# Nanobody mutations against a Bradyrhizobium DUF2513 domain-containing protein

Target, a DUF2513 domain-containing protein from Bradyrhizobium: MKRNLDLIRRMMQALEQNSDLNGRSSHSCYASELFELPDHSDDELAYNLMQILDEGWLEGEYVEVSGNFIVKRLTADGHDFIDSTKDPDRWEKAKSMAKTASGESLRFVLEAAKGLARAELAKWMGGMLP

Starting nanobody, numbered sequentially along the chain: EVQLVESGGGLVQAGGSLRLSCAASGFTISDKYVYWYRQAPGKEREWVAAIVKSGETGYADSVKGRFTISRDNSKNTVYLQMNSLKPEDTAVYYCNVILRHDYGPPERYWGQGTQVTVSS

Computed backbone of the complex, before any changes:
Amino acid sequence: MKRNLDLIRRMMQALEQNSDLNGRSSHSCYASELFELPDHSDDELAYNLMQILDEGWLEGEYVEVSGNFIVKRLTADGHDFIDSTKDPDRWEKAKSMAKTASGESLRFVLEAAKGLARAELAKWMGGMLP
Amino acid sequence: EVQLVESGGGLVQAGGSLRLSCAASGFTISDKYVYWYRQAPGKEREWVAAIVKSGETGYADSVKGRFTISRDNSKNTVYLQMNSLKPEDTAVYYCNVILRHDYGPPERYWGQGTQVTVSS
């Protein structure tokens, strides 16, 4: 099963909107219960959620025997991903940059998005400093 | 006791139609996550269609436009209407539900399956 970068972005945005993921308790769920994206199977959502966990963007674990997850909260790195990729134009540019390097590596797309955000900030800081 | 019983399978010629039923007992189907899966001989099980808690539906690309999932709460049953059937649709079809209990994690339950055979 292949990673779906656009789906991962949508999933991360949905996790940010979920007020139950506040770090005070663990939440046991199937991936499809977190996202209600009916055009994606629970298997596809679970596979992409495992990618999110592997990156350390969400505090949680996959329970292999039952196929469900135990999740708590987004991490600081997870929020950085969301913030860096919230702008659709930046997202598309980051994906394009990653594609030319080695395909659409999730880690590479994130680093490209961060680089674009830093360049924007540098322009602001330069323009504001007399 | 939680049970899912699939029915409505059979032998049909290509281009034909079948309607599968997934009758639920031991719980109410009305606001549950219900899925149809299928498994052809020698292949891994694949997802076909879903109806989620809100009632929205989704389909695998291979069946989109030909298959329709629906739910009839008065009969505690989920259906899969299969139109324009192809030999590639030959498989055992399973329904599946996710249930939350008063305690413990949610659990996934499967039916026993119903055979669909599409002849060319």

All structures and binding changes here are computed predictions, not measurements.

## Round 1

Problem: The starting nanobody is the parent. Its CDR1 residue Tyr33 packs against target Glu33 and Glu36, hydrogen bonding to the latter, while Gly58 (CDR2) and Glu107 (CDR3) only graze the target. What does Tyr33Pro + Gly58Leu + Glu107Met do?

Solution: Predicted affinity falls sharply, with no reliable pose. Proline may distort CDR1, or leucine may not fit where glycine does.

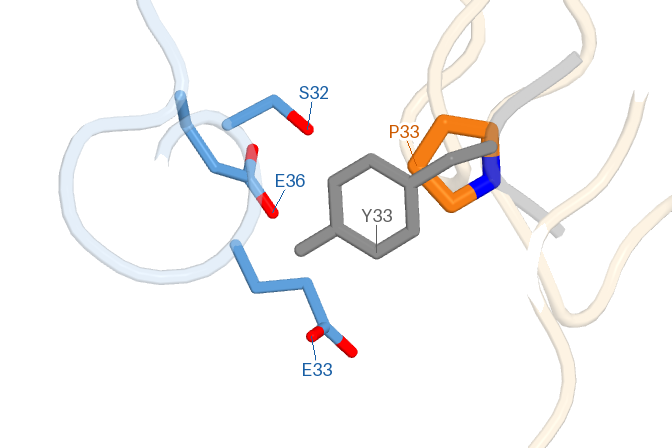
Tyr33Pro overlaid on the parent's pose near target Ser32, Glu33 and Glu36, with the old side chain gray, the new one orange and target residues blue. Throughout, dashed lines are the polar contacts of just the one model drawn; a bond that most other predictions lack is treated as absent in the text.

## Round 2

Problem: In CDR3, Ile98 rests on target Tyr30 and Glu33, and Pro106 on target Ser28, Cys29 and Tyr30. Arg100 forms a salt bridge with target Glu33 and a hydrogen bond to the Ser28 backbone. How does Ile98Thr + Arg100Tyr + Pro106Ile fare?

Solution: It ranks far worse and cannot be placed confidently. Giving up a charge pair, a nonpolar contact and proline's rigidity together probably undermines the loop's grip.

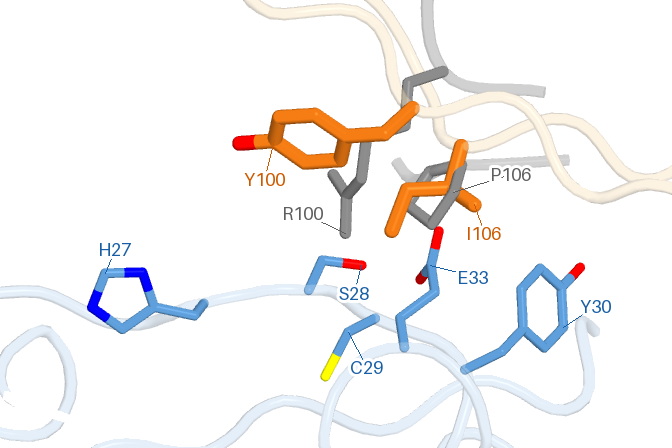
Pro106Ile and Arg100Tyr beside target Ser28, Cys29, Tyr30 and Glu33.

## Round 3

Problem: Tyr33Ser + Glu56Tyr + Ile98Thr replaces two residues lying against target Glu33, plus CDR2's Glu56, which brushes target Pro38. What follows?

Solution: A large predicted loss, without a dependable pose. Polar threonine may cover the ring of target Tyr30 less well than isoleucine.

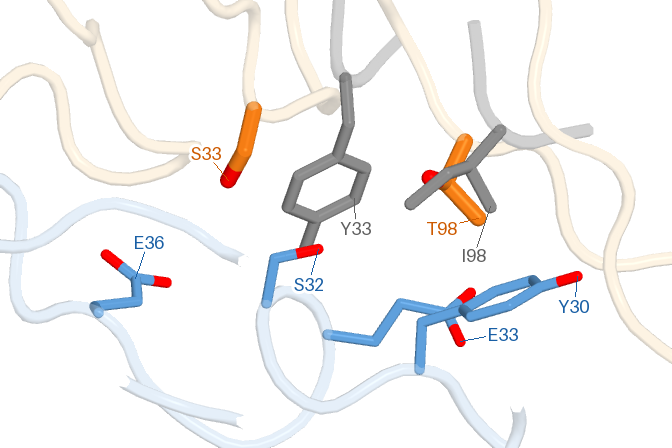
Ile98Thr and Tyr33Ser near target Tyr30, Glu33 and Glu36.

## Round 4

Problem: The same positions, facing target Tyr30, Glu33, Glu36 and Pro38, all receive small residues. How does Tyr33Ser + Glu56Ser + Ile98Ala compare with the parent?

Solution: It ranks far worse, with no clear binding mode. Alanine is nonpolar but short, so position 98 may need isoleucine's size and shape too.

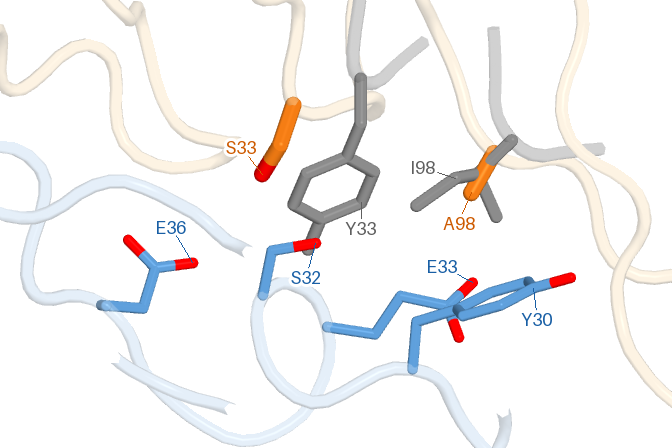
Ile98Ala and Tyr33Ser near target Tyr30, Glu33 and Glu36.

## Round 5

Problem: In CDR3, Pro105 skims target Ser28 and Asn68, and Pro106 lies along the target's Ser28 strand. Arg108 packs on target Tyr30 and Asp42, pairing its charge with the latter. What comes of Pro105Asp + Pro106Ala + Arg108Gly?

Solution: Predicted affinity drops steeply, and no firm pose emerges. Removing both prolines and adding glycine likely loosens the loop while sacrificing a salt bridge.

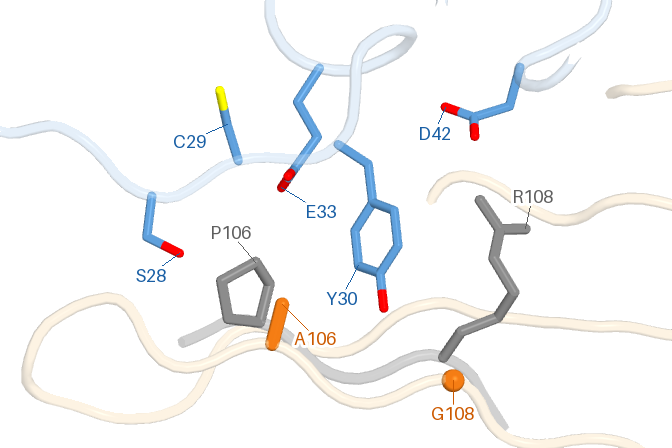
Pro106Ala and Arg108Gly overlaid on the parent's pose by target Ser28, Tyr30 and Asp42.

## Round 6

Problem: Ser54 in CDR2 lightly touches target Glu36, while Arg100 and Pro106 both meet target Ser28. Where does Ser54Tyr + Arg100Tyr + Pro106Ile rank?

Solution: It ranks far worse, its placement uncertain. Ile98 is intact this time, which casts suspicion on the two mutations shared with round 2.

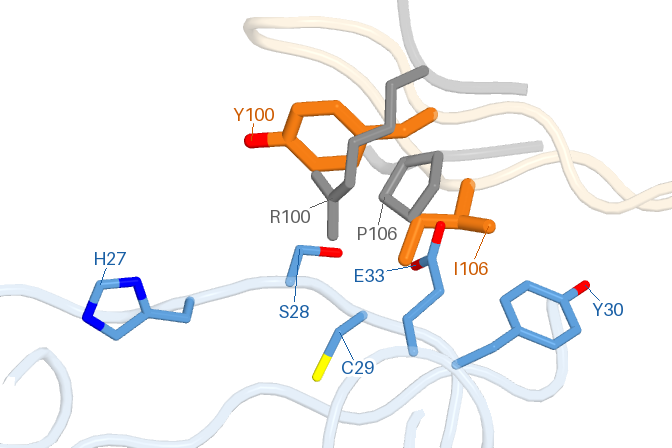
Pro106Ile and Arg100Tyr beside target Ser28, Cys29, Tyr30 and Glu33.

## Round 7

Problem: Tyr33, Ser54 and Arg100 face the acidic target residues Glu33 and Glu36. What is the effect of Tyr33His + Ser54Arg + Arg100Lys?

Solution: The predicted loss is large, with no trustworthy pose. Positive charge alone seems insufficient: lysine may not reproduce arginine's spread of hydrogen bonds, or position 54 may lack room.

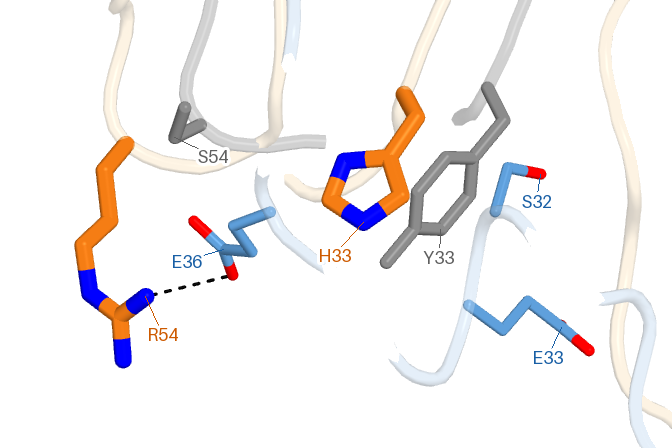
Tyr33His and Ser54Arg near target Ser32, Glu33 and Glu36.

## Round 8

Problem: Ser54 and Glu56 graze target Glu36 and Pro38 respectively, and Arg100 links target Ser28 and Glu33. How does Ser54Tyr + Glu56Val + Arg100Asn perform?

Solution: It ranks far worse, lacking a settled pose. Short, neutral asparagine cannot form the salt bridge, though the CDR2 mutations may also contribute.

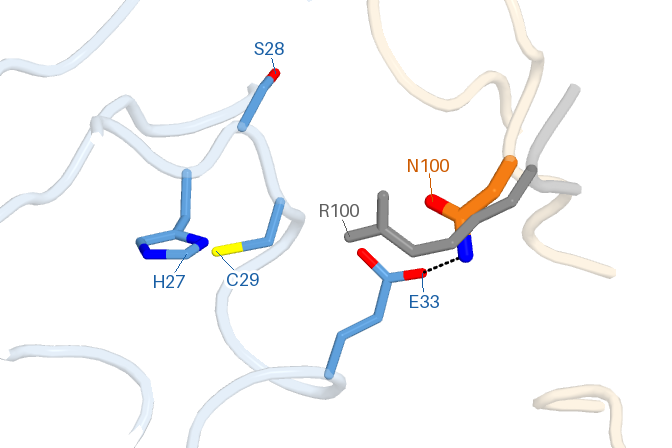
Arg100Asn near target His27, Ser28, Cys29 and Glu33.

## Round 9

Problem: Thr57 in CDR2 brushes target Pro38 and Asp39. Ile98 and Arg108 share target Tyr30, and Arg108 also pairs with target Asp42. What does Thr57Ala + Ile98Thr + Arg108Val bring?

Solution: Predicted affinity falls a long way, and the complex is poorly defined. Two smaller side chains probably leave target Tyr30 exposed, and valine offers Asp42 no charge.

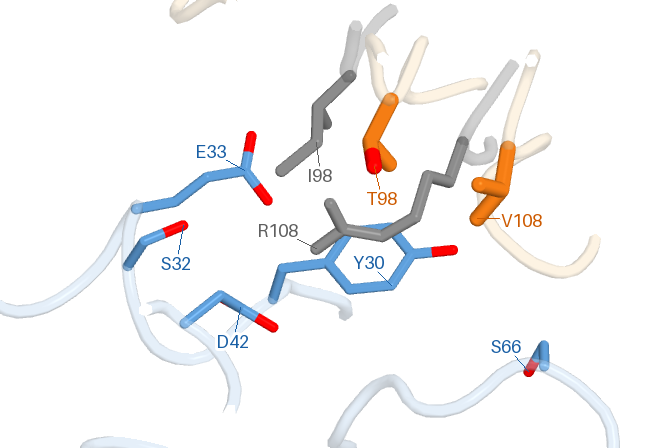
Ile98Thr and Arg108Val overlaid on the parent's pose by target Tyr30, Glu33 and Asp42.

## Round 10

Problem: Val52 in CDR2 packs against target Pro38, which Glu56 grazes. Pro105 skims target Ser28 and Asn68. How does Val52Leu + Glu56Gly + Pro105Arg rank?

Solution: It ranks better and becomes the parent. Leu52 reaches both target Glu36 and Pro38, Gly56 brushes them, and Arg105 makes no lasting contact. Binder Tyr59 gains a backbone hydrogen bond to target Asp39, while Tyr33 stops packing on target Glu36. Leucine's reach and the removal of a negative charge near an acidic loop are both plausible causes.

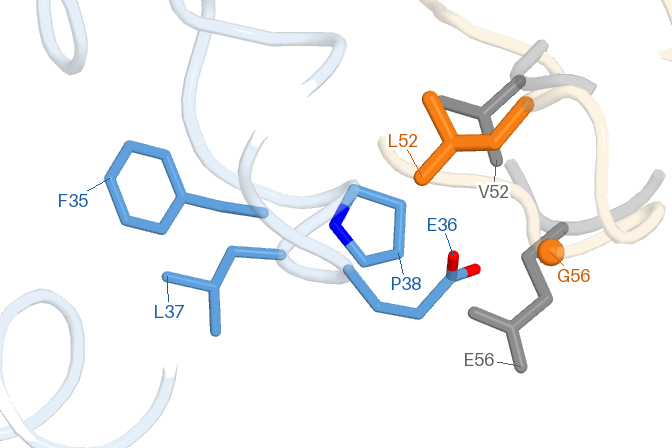
Val52Leu and Glu56Gly by target Phe35, Glu36, Leu37 and Pro38.

## Round 11

Problem: Ile29 in CDR1 has no steady target contact, Tyr33 rests on target Glu33, and Leu52 spans target Glu36 and Pro38. What happens with Ile29Val + Tyr33Ile + Leu52Thr?

Solution: A large predicted loss results, with no convincing pose. Threonine may be too short and polar to cover the target's proline.

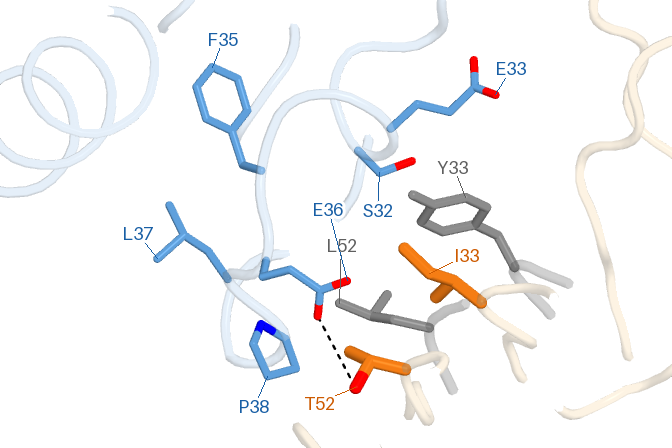
Leu52Thr and Tyr33Ile near target Glu33, Glu36 and Pro38.

## Round 12

Problem: Ile29 holds no regular contact with the target, and Gly56 just reaches target Glu36 and Pro38. What does Ile29Leu + Gly56His do?

Solution: Predicted affinity rises, making this the new parent. His56 packs against target Glu36 and hydrogen bonds to it, a natural role for histidine beside a carboxylate. Leu29 makes no steady contact but could act indirectly, so neither mutation gets sole credit.

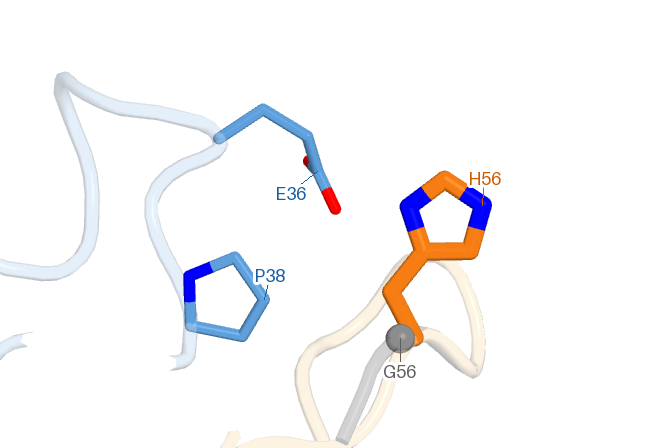
Gly56His beside target Glu36 and Pro38.

## Round 13

Problem: In this parent, Ser54 and His56 both hydrogen bond to target Glu36, and Gly58 grazes target Pro38 and Asp39. How does Ser54Arg + His56Lys + Gly58His fare?

Solution: It ranks far worse and has no reliable pose. The charges suit an acidic loop, but the added bulk may crowd CDR2.

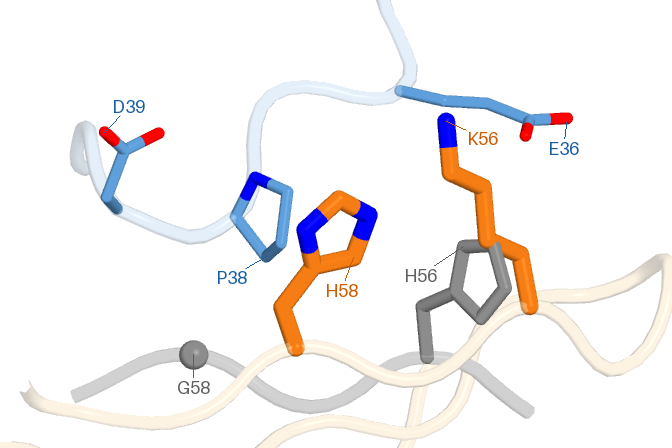
His56Lys and Gly58His near target Glu36, Pro38 and Asp39.

## Round 14

Problem: Ser54 hydrogen bonds to target Glu36, and Tyr59 in CDR2 has a backbone hydrogen bond with target Asp39. What follows from Ser54His + Tyr59Trp?

Solution: Predicted affinity falls sharply. His54 only grazes target Glu36, and Trp59 only grazes target Pro38 and Asp39. Binder His56 loses its hydrogen bond to Glu36 and binder Lys64 its salt bridge with Asp39, although Tyr33 gains a hydrogen bond to Glu36. The larger rings probably shift CDR2 against the target loop.

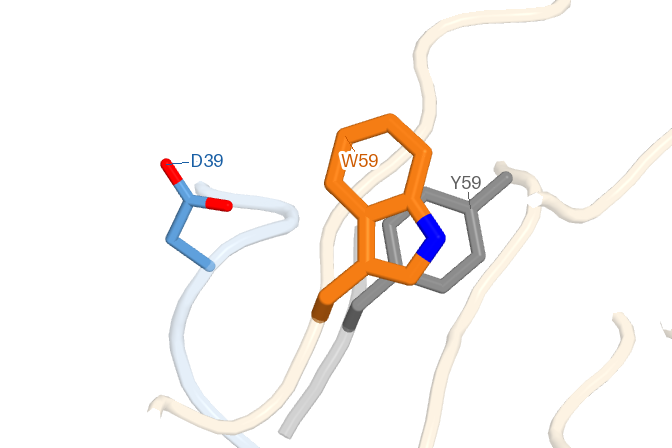
Tyr59Trp beside target Asp39.

## Round 15

Problem: Tyr33 lies on target Glu33, Leu52 covers target Glu36 and Pro38, and Gly58 brushes target Pro38 and Asp39. Where does Tyr33Ile + Leu52Gln + Gly58Leu rank?

Solution: It ranks far worse, with no dependable placement. Polar glutamine may suit the proline surface poorly, and Gly58Leu also featured in round 1's loss.

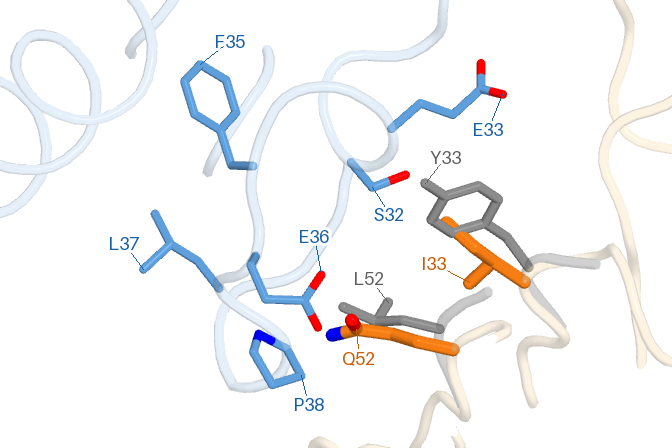
Leu52Gln and Tyr33Ile overlaid on the parent's pose by target Glu33, Glu36 and Pro38.

## Round 16

Problem: Tyr33 packs on target Glu33, Arg100 binds that glutamate and the target's Ser28 backbone, and Glu107 skims target Tyr30. What is the result of Tyr33Arg + Arg100Tyr + Glu107Val?

Solution: A predicted loss. Arg33 packs on target Glu33, forms salt bridges with Glu33 and Glu36, and hydrogen bonds to the target backbone at Ser32 and Phe35. Binder Tyr35 gains a hydrogen bond to Glu33. However, Tyr100 merely rests on that glutamate, and Val107 has no steady contact. His56 loses its hydrogen bond to target Glu36, and Arg108 its packing on target Asp42. The new bonds apparently do not repay those given up.

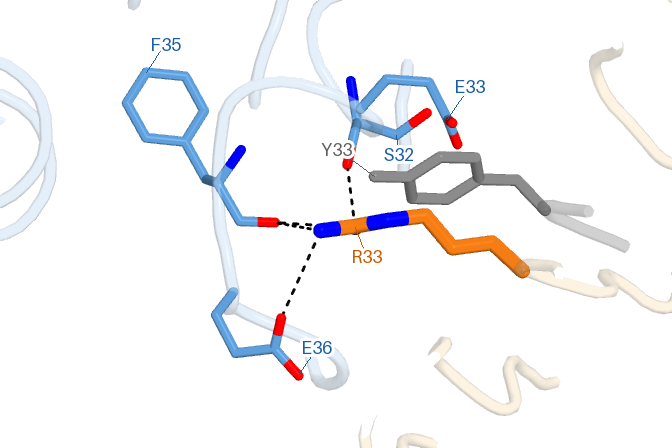
Tyr33Arg among target Ser32, Glu33, Phe35 and Glu36.

## Round 17

Problem: Tyr33 and Ile98 meet target Glu33, Ile98 also touches target Tyr30, and Leu52 lies over target Glu36 and Pro38. How does Tyr33Ser + Leu52Ala + Ile98Tyr perform?

Solution: Predicted affinity drops heavily, with no clear pose. Alanine likely leaves a gap at target Pro38, while tyrosine may overfill position 98.

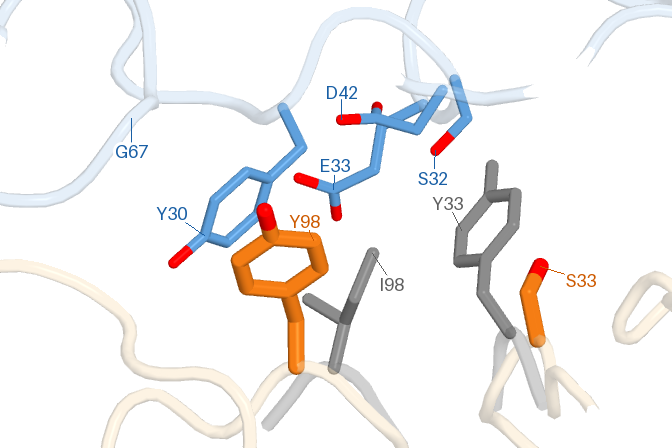
Ile98Tyr and Tyr33Ser overlaid on the parent's pose by target Tyr30, Ser32 and Glu33.

## Round 18

Problem: Tyr33 rests on target Glu33, Ala50 in CDR2 grazes target Pro38, and His56 packs on and hydrogen bonds to target Glu36. What does Tyr33Ser + Ala50Ser + His56Gly do?

Solution: It ranks better and replaces the parent. Ser33 has no steady contact, Ser50 still grazes target Pro38, and Gly56 only brushes target Glu36 and Pro38. Binder Lys64 loses its salt bridge with target Asp39. These contacts do not explain the gain. Tyr33 and His56 are evidently dispensable here, which suggests that earlier Tyr33Ser variants suffered from their accompanying mutations.

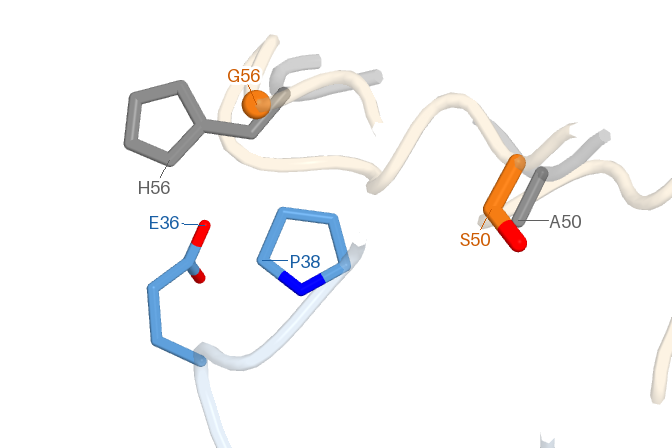
His56Gly and Ala50Ser near target Glu36 and Pro38.

## What this target wants

The best design comes from round 18 and carries Ile29Leu + Tyr33Ser + Ala50Ser + Val52Leu + Glu56Gly + Pro105Arg. It ranks far better than the start, with a moderately confident predicted interface.

Final sequence: EVQLVESGGGLVQAGGSLRLSCAASGFTLSDKSVYWYRQAPGKEREWVASILKSGGTGYADSVKGRFTISRDNSKNTVYLQMNSLKPEDTAVYYCNVILRHDYGRPERYWGQGTQVTVSS

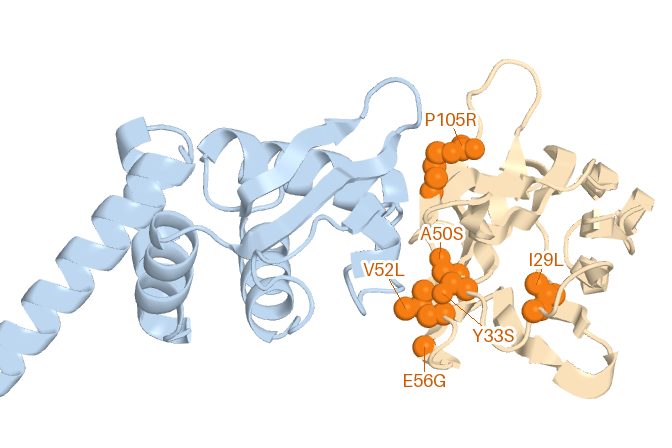
The final complex, with the target pale blue, the binder pale orange and side chains that differ from the start as orange spheres.

The predictions favor keeping four CDR3 residues. Ile98 supplies nonpolar packing on target Tyr30 and Glu33, and rigid Pro106 lies against target Ser28 and Tyr30. Arg100 pairs with target Glu33 and the Ser28 backbone, while Arg108 covers target Tyr30 and pairs with Asp42. Every variant altering any of them ranks worse, though always alongside other mutations.

At the target's acidic loop, the predictions favor nonpolar Leu52 over Glu36 and Pro38, and small, polar Ser54 hydrogen bonding to Glu36. Binder Tyr35 meets target Ser32, and framework Trp47 packs on target Asp39 and Ser41, but neither is tested by mutation. Positions 33 and 56 can be small.

The patterns to avoid, by these predictions, are bulk at binder positions 54 and 58, polar or very short side chains at 52, and positive charge added at the expense of established contacts.